# Design review: a nanobody against XisI protein

The target is XisI protein: MDRLEQYRSTLETVLNEHAQLAAQVRAEHPNAPDTPAETIAICDPKTDNYLLITTGWTSKQRIHSILAHFRIINASICIEWNGIENLIEDLIDRGIPATAFLQATAQHPPRSTALQ

The starting nanobody, numbered sequentially rather than by an antibody scheme: QVQLVESGGGLVQAGGSLRLSCAVSGRTISIFNTGWFRQAPGKEREFVAGIRSVGRSTYVADSAKGRFTISRDNAKNSVYLQMDSLKPEDTALYYCAAGGVDGADDIDDEEDYYYWGQGTQVTVSS

The two are predicted to dock like this:
Amino acid sequence: MDRLEQYRSTLETVLNEHAQLAAQVRAEHPNAPDTPAETIAICDPKTDNYLLITTGWTSKQRIHSILAHFRIINASICIEWNGIENLIEDLIDRGIPATAFLQATAQHPPRSTALQ
Amino acid sequence: QVQLVESGGGLVQAGGSLRLSCAVSGRTISIFNTGWFRQAPGKEREFVAGIRSVGRSTYVADSAKGRFTISRDNAKNSVYLQMDSLKPEDTALYYCAAGGVDGADDIDDEEDYYYWGQGTQVTVSS
């Protein structure tokens, strides 16, 4: 398996494992609201976008939020957003080198127009 | 099975400090929002402080803002409530609670918490 296929497979596996754990924990409370929240892994290797989202309802309101978003760009994993503690460590423990990760702001700092 | 055990309650003079601990077993605490609620005699249970599973953001009720701090230690699978500048009106049975998986939910709504401890008594004398 080449490096990029390893990254794709690992991202998909870890994100789906988190989604499955969240579903398992939510099922432990079977009297939850009528439309309980779900954690969903959305993995698209065509665009190399790998997301975890929460969507559904709390007891009072609609929720929809991005929990994590990774992209593969130029053979690196760009962290667009990560709110899940230890998720990066889990990916590293599964074989992705720590040096593969880049923060989104480190790649594209704001462009200043003063240079014109 | 998820179990929550509170400790650290006791009797303290006004102006003093206490640190409450909540040890969680049965599941990794980081999957849950966790929070502290309290109930004084003759009153409804009220939210005190919470910490989200995602983003590590915290929220503290207005009555405790600036005086109480919630924190989480994933290695010990525990949540803490540091209570400073205690007042007699803080006297209550303090409960640890866990629930609200992976979401931006109502951190202060007890109906969003699945698991509850049995409480630890805090008594603040004047």

All structures and binding effects described here are computed predictions, not measurements.

## CDR1 and the target helix around D90

The first mutant, S30R, improves predicted binding. S30 in CDR1 has no stable contact, whereas the longer, positively charged arginine forms a salt bridge with target D90. Elsewhere, binder V101 and D105 gain hydrogen bonds with target D34, and binder Y115 loses one to target E28. The new charge pair is the likeliest source of the gain. This mutant becomes the parent, the best design so far, on which further substitutions are made and judged.

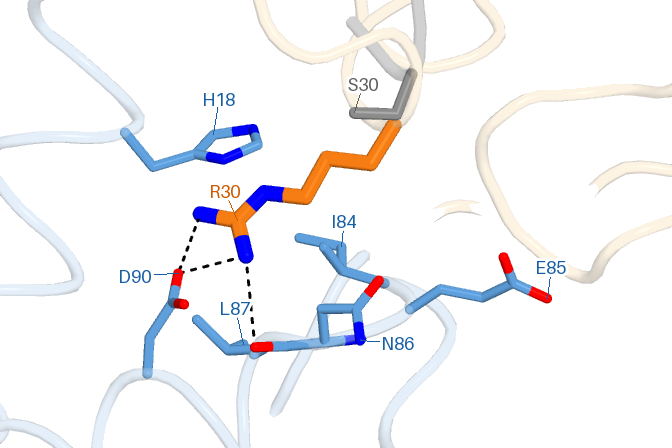
S30R, with the old side chain gray, the new one orange, and target residues including N86, L87 and D90 blue. Dashes in these pictures mark polar contacts in a single prediction; the description keeps to bonds found in a majority of the models.

## CDR3 against the V25 helix and the D34 and K60 loops

With Y114Q in CDR3, the modelled interface deteriorates sharply. The parent's tyrosine lies against target V25, H29, A32 and D34 and hydrogen bonds to D34. Glutamine keeps only the H29 contact, and binder V101 and D105 also lose their hydrogen bonds to D34. A flexible amide apparently cannot span helix and loop as the ring does.

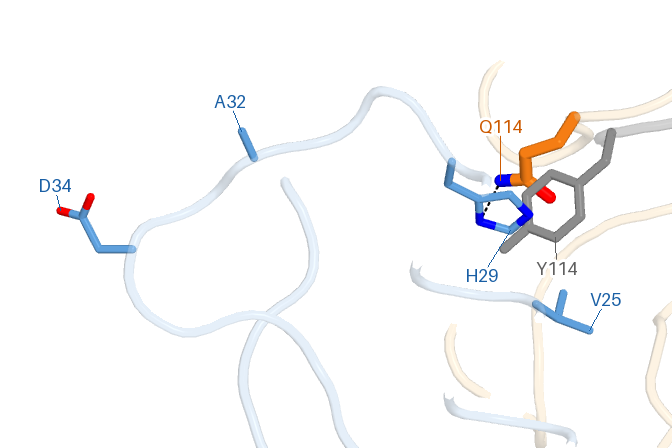
Y114Q beside target V25, H29, A32 and D34.

D106T reduces predicted binding. The aspartate forms a salt bridge with target K60, while the neutral threonine only grazes target Q61. Binder D102 also loses its packing against target T39, and hydrogen bonds to target D34 disappear, so the cost may combine a missing charge pair with a less settled CDR3. The parent keeps D106.

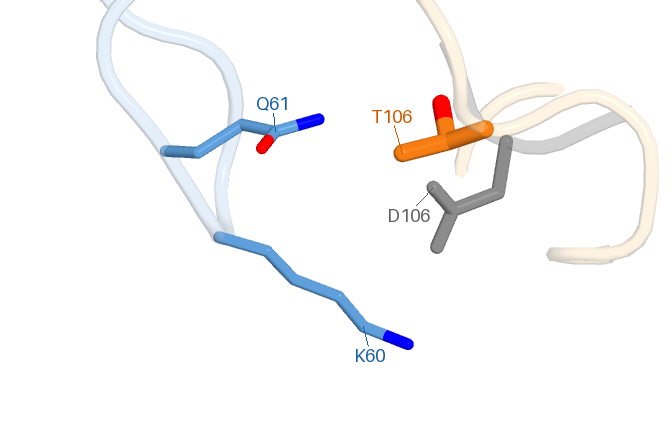
D106T with target K60 and Q61.

Predicted binding is greatly reduced by V101S. The valine rests against target A22, V25 and R26, and its backbone hydrogen bonds to R26 and D34. The serine mutant cannot be placed reliably on the target. A small polar side chain probably fails to supply the nonpolar surface that seats CDR3 on this helix.

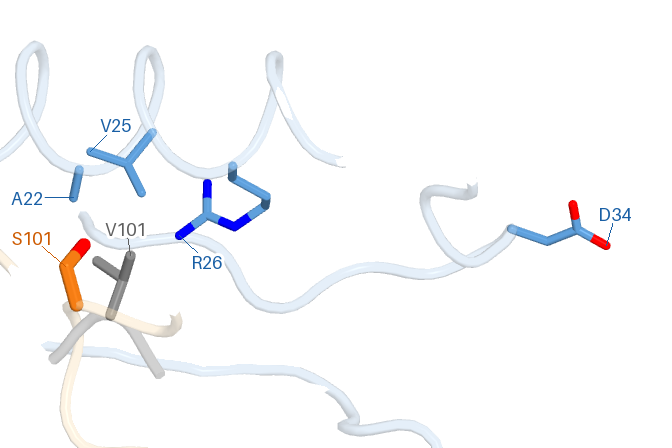
V101S near target A22, V25, R26 and D34.

## CDR2 and CDR1 around target E85 and L21

R56V in CDR2 leaves predicted binding essentially unchanged. Arginine both packs against target E85 and forms a salt bridge with it, and valine retains only the packing. This salt bridge therefore seems dispensable, perhaps because the binder's framework R72 also pairs with E85. The substitution is not carried forward.

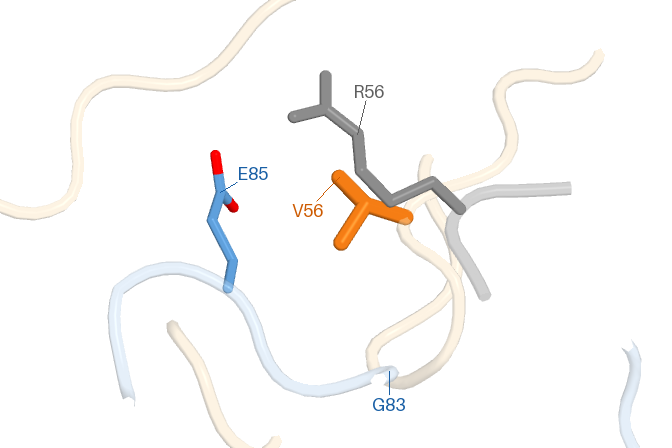
R56V alongside target G83 and E85.

The modelled interface deteriorates with R30I. Isoleucine touches target N86 but gives up the salt bridge to D90, and the hydrogen bonds to target D34 that arrived with arginine vanish. Since both serine and isoleucine fare worse than arginine, the position appears to reward reach and positive charge more than bulk alone.

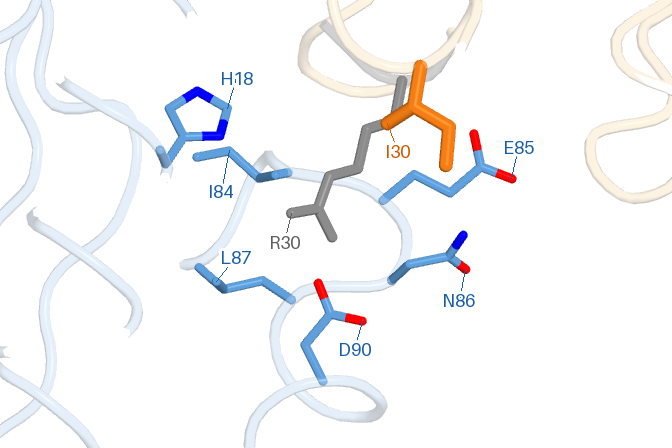
R30I among target residues including I84, N86 and D90.

Next door in CDR1, I31Q strongly reduces predicted binding. In the parent, isoleucine sits against H18 and L21 on the target helix. No dependable arrangement of the complex emerges with glutamine, so its contacts are unknown. A plausible reading is that a polar amide is a poor partner for the nonpolar surface around L21.

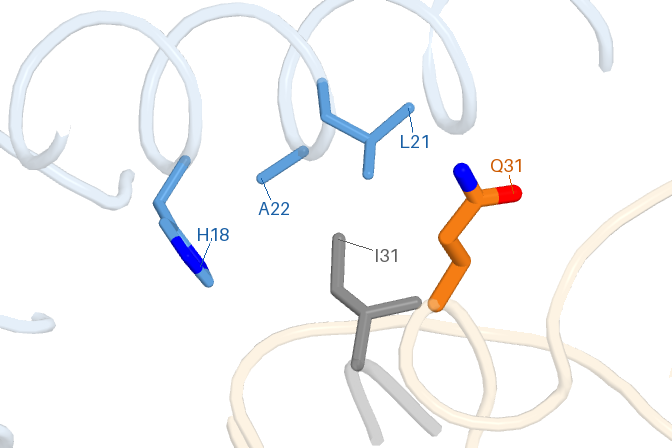
I31Q with target H18, L21 and A22.

## CDR3 along the target loops at P33 and K60

Y114D causes a large reduction in predicted binding. The tyrosine's contacts with target V25, H29, A32 and D34 give way to a complex that cannot be modelled with confidence. Aspartate removes the ring and would bring a negative charge near target D34, and either could contribute.

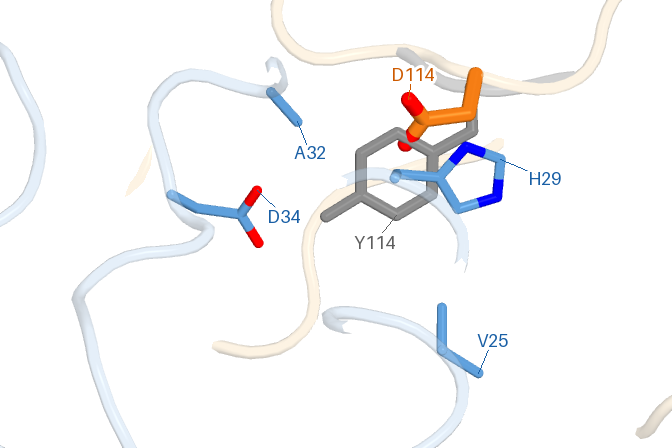
Y114D laid onto the parent's pose, with target V25, H29, A32 and D34.

The modelled interface also deteriorates severely with Y114T. Threonine contacts target V25, E28 and H29 but lacks the tyrosine's reach to A32 and D34. The nanobody shifts, and its D102 exchanges a hydrogen bond to target H18 for a salt bridge with R26. Glutamine, aspartate and threonine all lack a broad aromatic face, which is the simplest explanation for their shared outcome. Y114 stays.

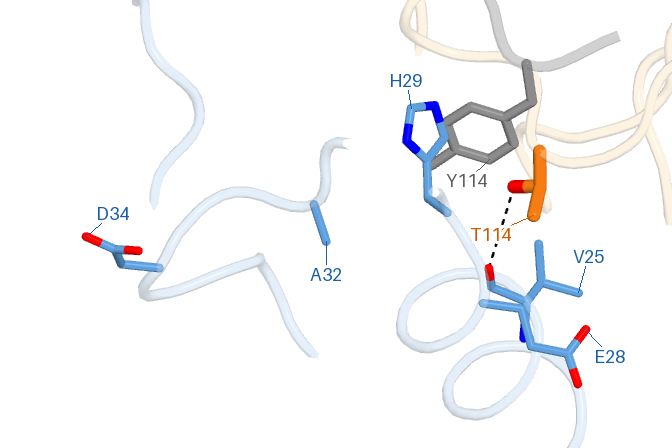
Y114T beside target V25, E28, H29, A32 and D34.

Predicted binding is about unchanged by D112N, which is not retained. Aspartate lies against target P33 and forms a salt bridge with K60, whereas asparagine merely brushes P33. Binder D105 also loses contact with target D34. The negative charge at binder position 112 seems to offer little net benefit.

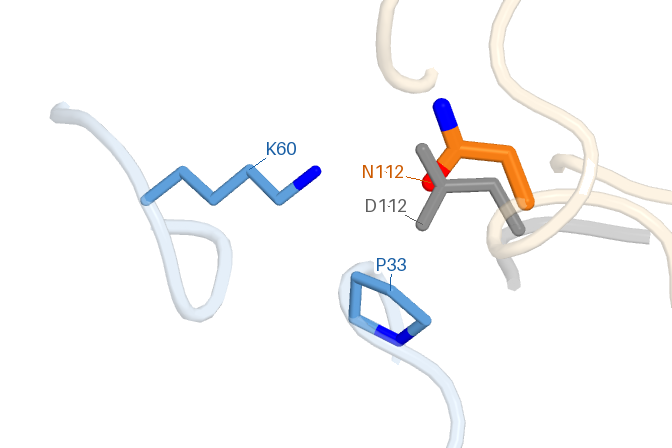
D112N with target P33 and K60.

With D105P, the modelled interface improves. The aspartate hydrogen bonds to the backbone of target D34, but in doing so sits close to that residue's negative charge. Proline instead rests against target Q61, while binder R56 loses its salt bridge to target E85. Relief of repulsion is a likely cause, possibly helped by proline stiffening CDR3. The parent is now S30R+D105P.

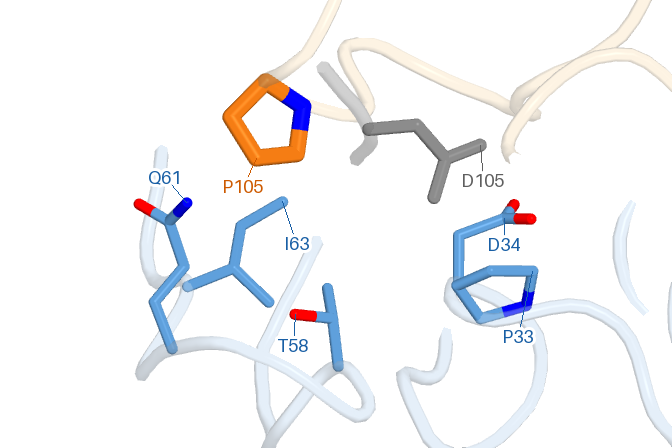
D105P among target P33, D34, T58, Q61 and I63.

D109N leaves predicted binding roughly unchanged against this new parent. A salt bridge to target K60 dwindles to a glancing contact. Binder D106 and D112 also pair with that lysine, which may make the charge at 109 redundant. The parent keeps its aspartate.

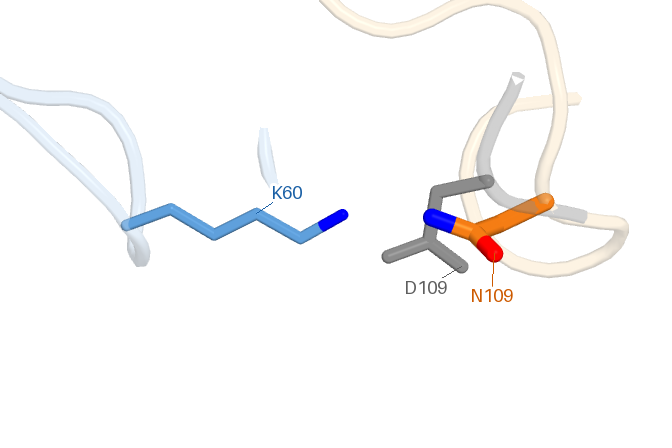
D109N next to target K60.

For A104V, predicted binding is again effectively unchanged. Alanine and valine both lie against target D34, and the mutant loses packing between binder P105 and target Q61 and between binder D112 and target P33. The extra bulk seems to fit without finding a new partner, and it is not adopted.

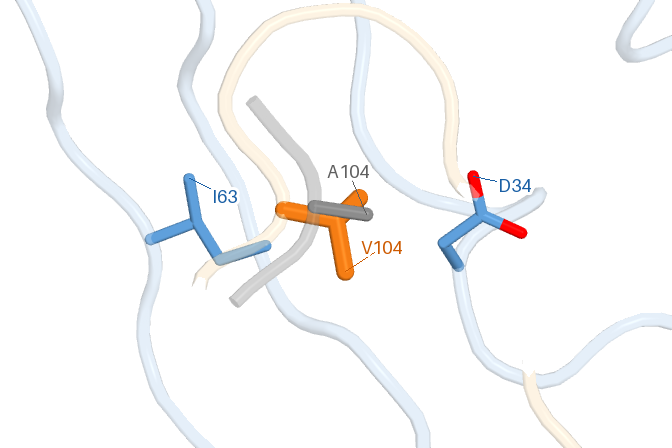
A104V with target D34 and I63.

## CDR2 beside target G83

G55H makes no clear difference to predicted binding and is set aside. Histidine preserves the glycine's main-chain hydrogen bond with target G83 and adds packing against W81. Binder R56 regains its salt bridge to target E85, and binder P105 reaches target I63. The contacts do not explain why these additions bring no benefit.

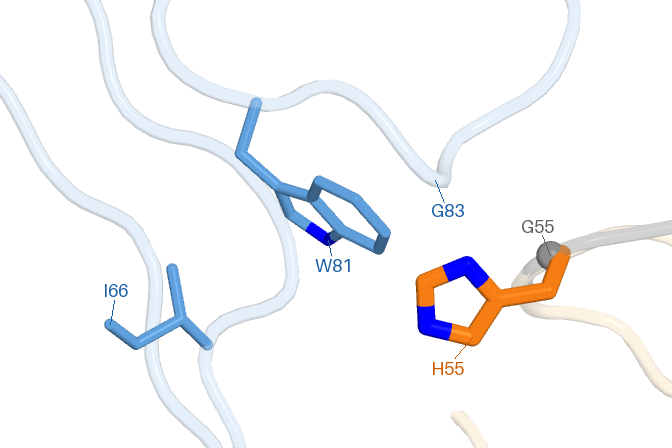
G55H near target I66, W81 and G83.

## CDR3 between target P33 and I63

Predicted binding is improved by D112Y. Where aspartate touches target P33 and pairs with K60, tyrosine packs across P33, D34 and K60. Binder P105 gains contact with target T58 and I63, and binder I31 moves from target A22 to V25. Losses include the salt bridge from binder D106 to K60 and the backbone hydrogen bond from binder D102 to target T54. Because asparagine made no difference in an earlier parent, the ring's surface probably matters more than removal of the charge. Y112 joins the parent.

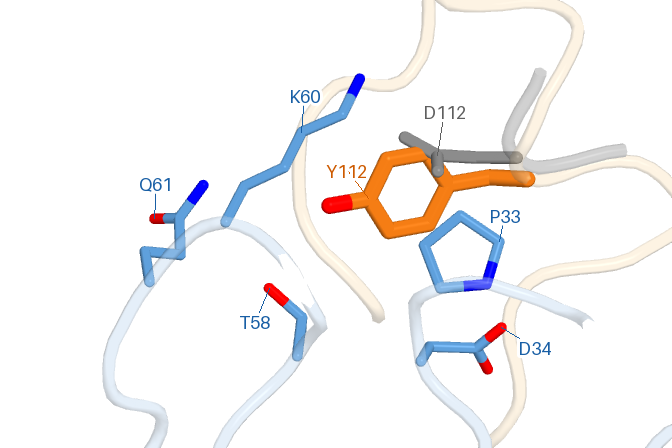
D112Y with target P33, D34, T58, K60 and Q61.

P105K reduces predicted binding. Proline fits against target T58, Q61 and I63, and lysine keeps only Q61, although binder D102 recovers its hydrogen bond to target T54. Avoiding a negative charge near target D34 thus seems to be only part of the story. Proline outperforms both aspartate and lysine, suggesting that its compact shape or constrained backbone counts too.

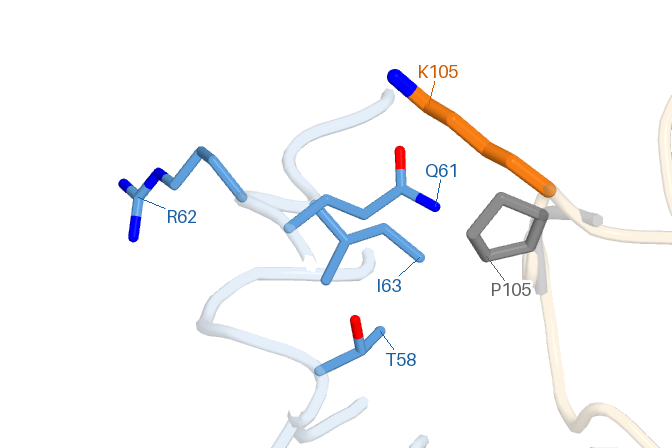
P105K beside target T58, Q61, R62 and I63.

## CDR2 and CDR3 near target G83 and S65

The modelled interface deteriorates with S53I in CDR2. Both serine and isoleucine make only marginal contact with target G83, so direct contacts do not explain the result. Binder V54 loses its packing against G83 and binder I31 against target V25, despite new hydrogen bonds elsewhere. The bulkier side chain may disturb how these loops sit.

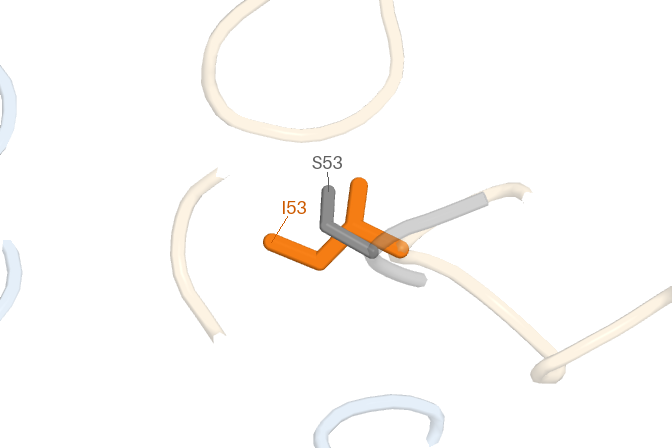
S53I, with no target residue close enough to be drawn.

G103D in CDR3 leaves predicted binding about unchanged. Glycine has no persistent contact, and aspartate adds a hydrogen bond to target S65. The cost of stripping water from a carboxylate may offset that bond. The parent keeps glycine.

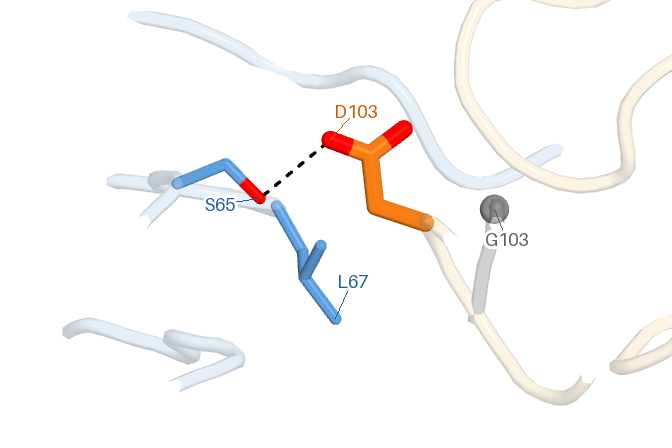
G103D with target S65 and L67.

## The interface as a whole

The best design is S30R+D105P+D112Y. Its predicted binding is greatly improved over the starting nanobody, and its interface is modelled with confidence.

Its sequence: QVQLVESGGGLVQAGGSLRLSCAVSGRTIRIFNTGWFRQAPGKEREFVAGIRSVGRSTYVADSAKGRFTISRDNAKNSVYLQMDSLKPEDTALYYCAAGGVDGAPDIDDEEYYYYWGQGTQVTVSS

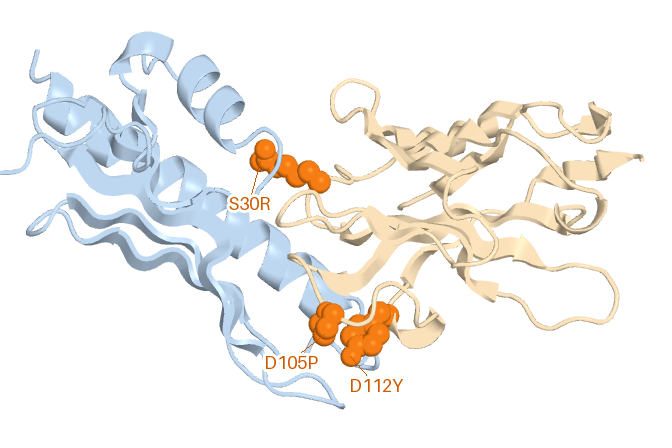
The whole final complex, with the target pale blue, the binder pale orange, and the side chains of S30R+D105P+D112Y as orange spheres.

The predictions favor, above all, nonpolar coverage of the target helix around L21 and V25 and the loop that follows it. Keep aliphatic side chains at binder I31 and V101 and the aromatic ring at Y114, since every polar replacement tried there is very costly. They also favor arginine at binder position 30 for target D90, proline at 105 for target T58, Q61 and I63, and tyrosine at 112 for target P33, D34 and K60.

Aspartate is preferred to threonine at binder position 106, though its final partner is target Q61 rather than K60, and serine is preferred to isoleucine at 53. Binder F32, V54, R72 and D102 make contacts in both the starting and final models, but their importance is untested.

Avoid aspartate or lysine at binder position 105, and do not assume that every contact pays. Removing the salt bridge at binder 56 or 109, or adding contacts at 55 or 103, leaves predicted binding much the same. The modelled gains instead accompany pairing with target D90, moving a like charge away from target D34, and fitting ring-shaped side chains against the target's loops.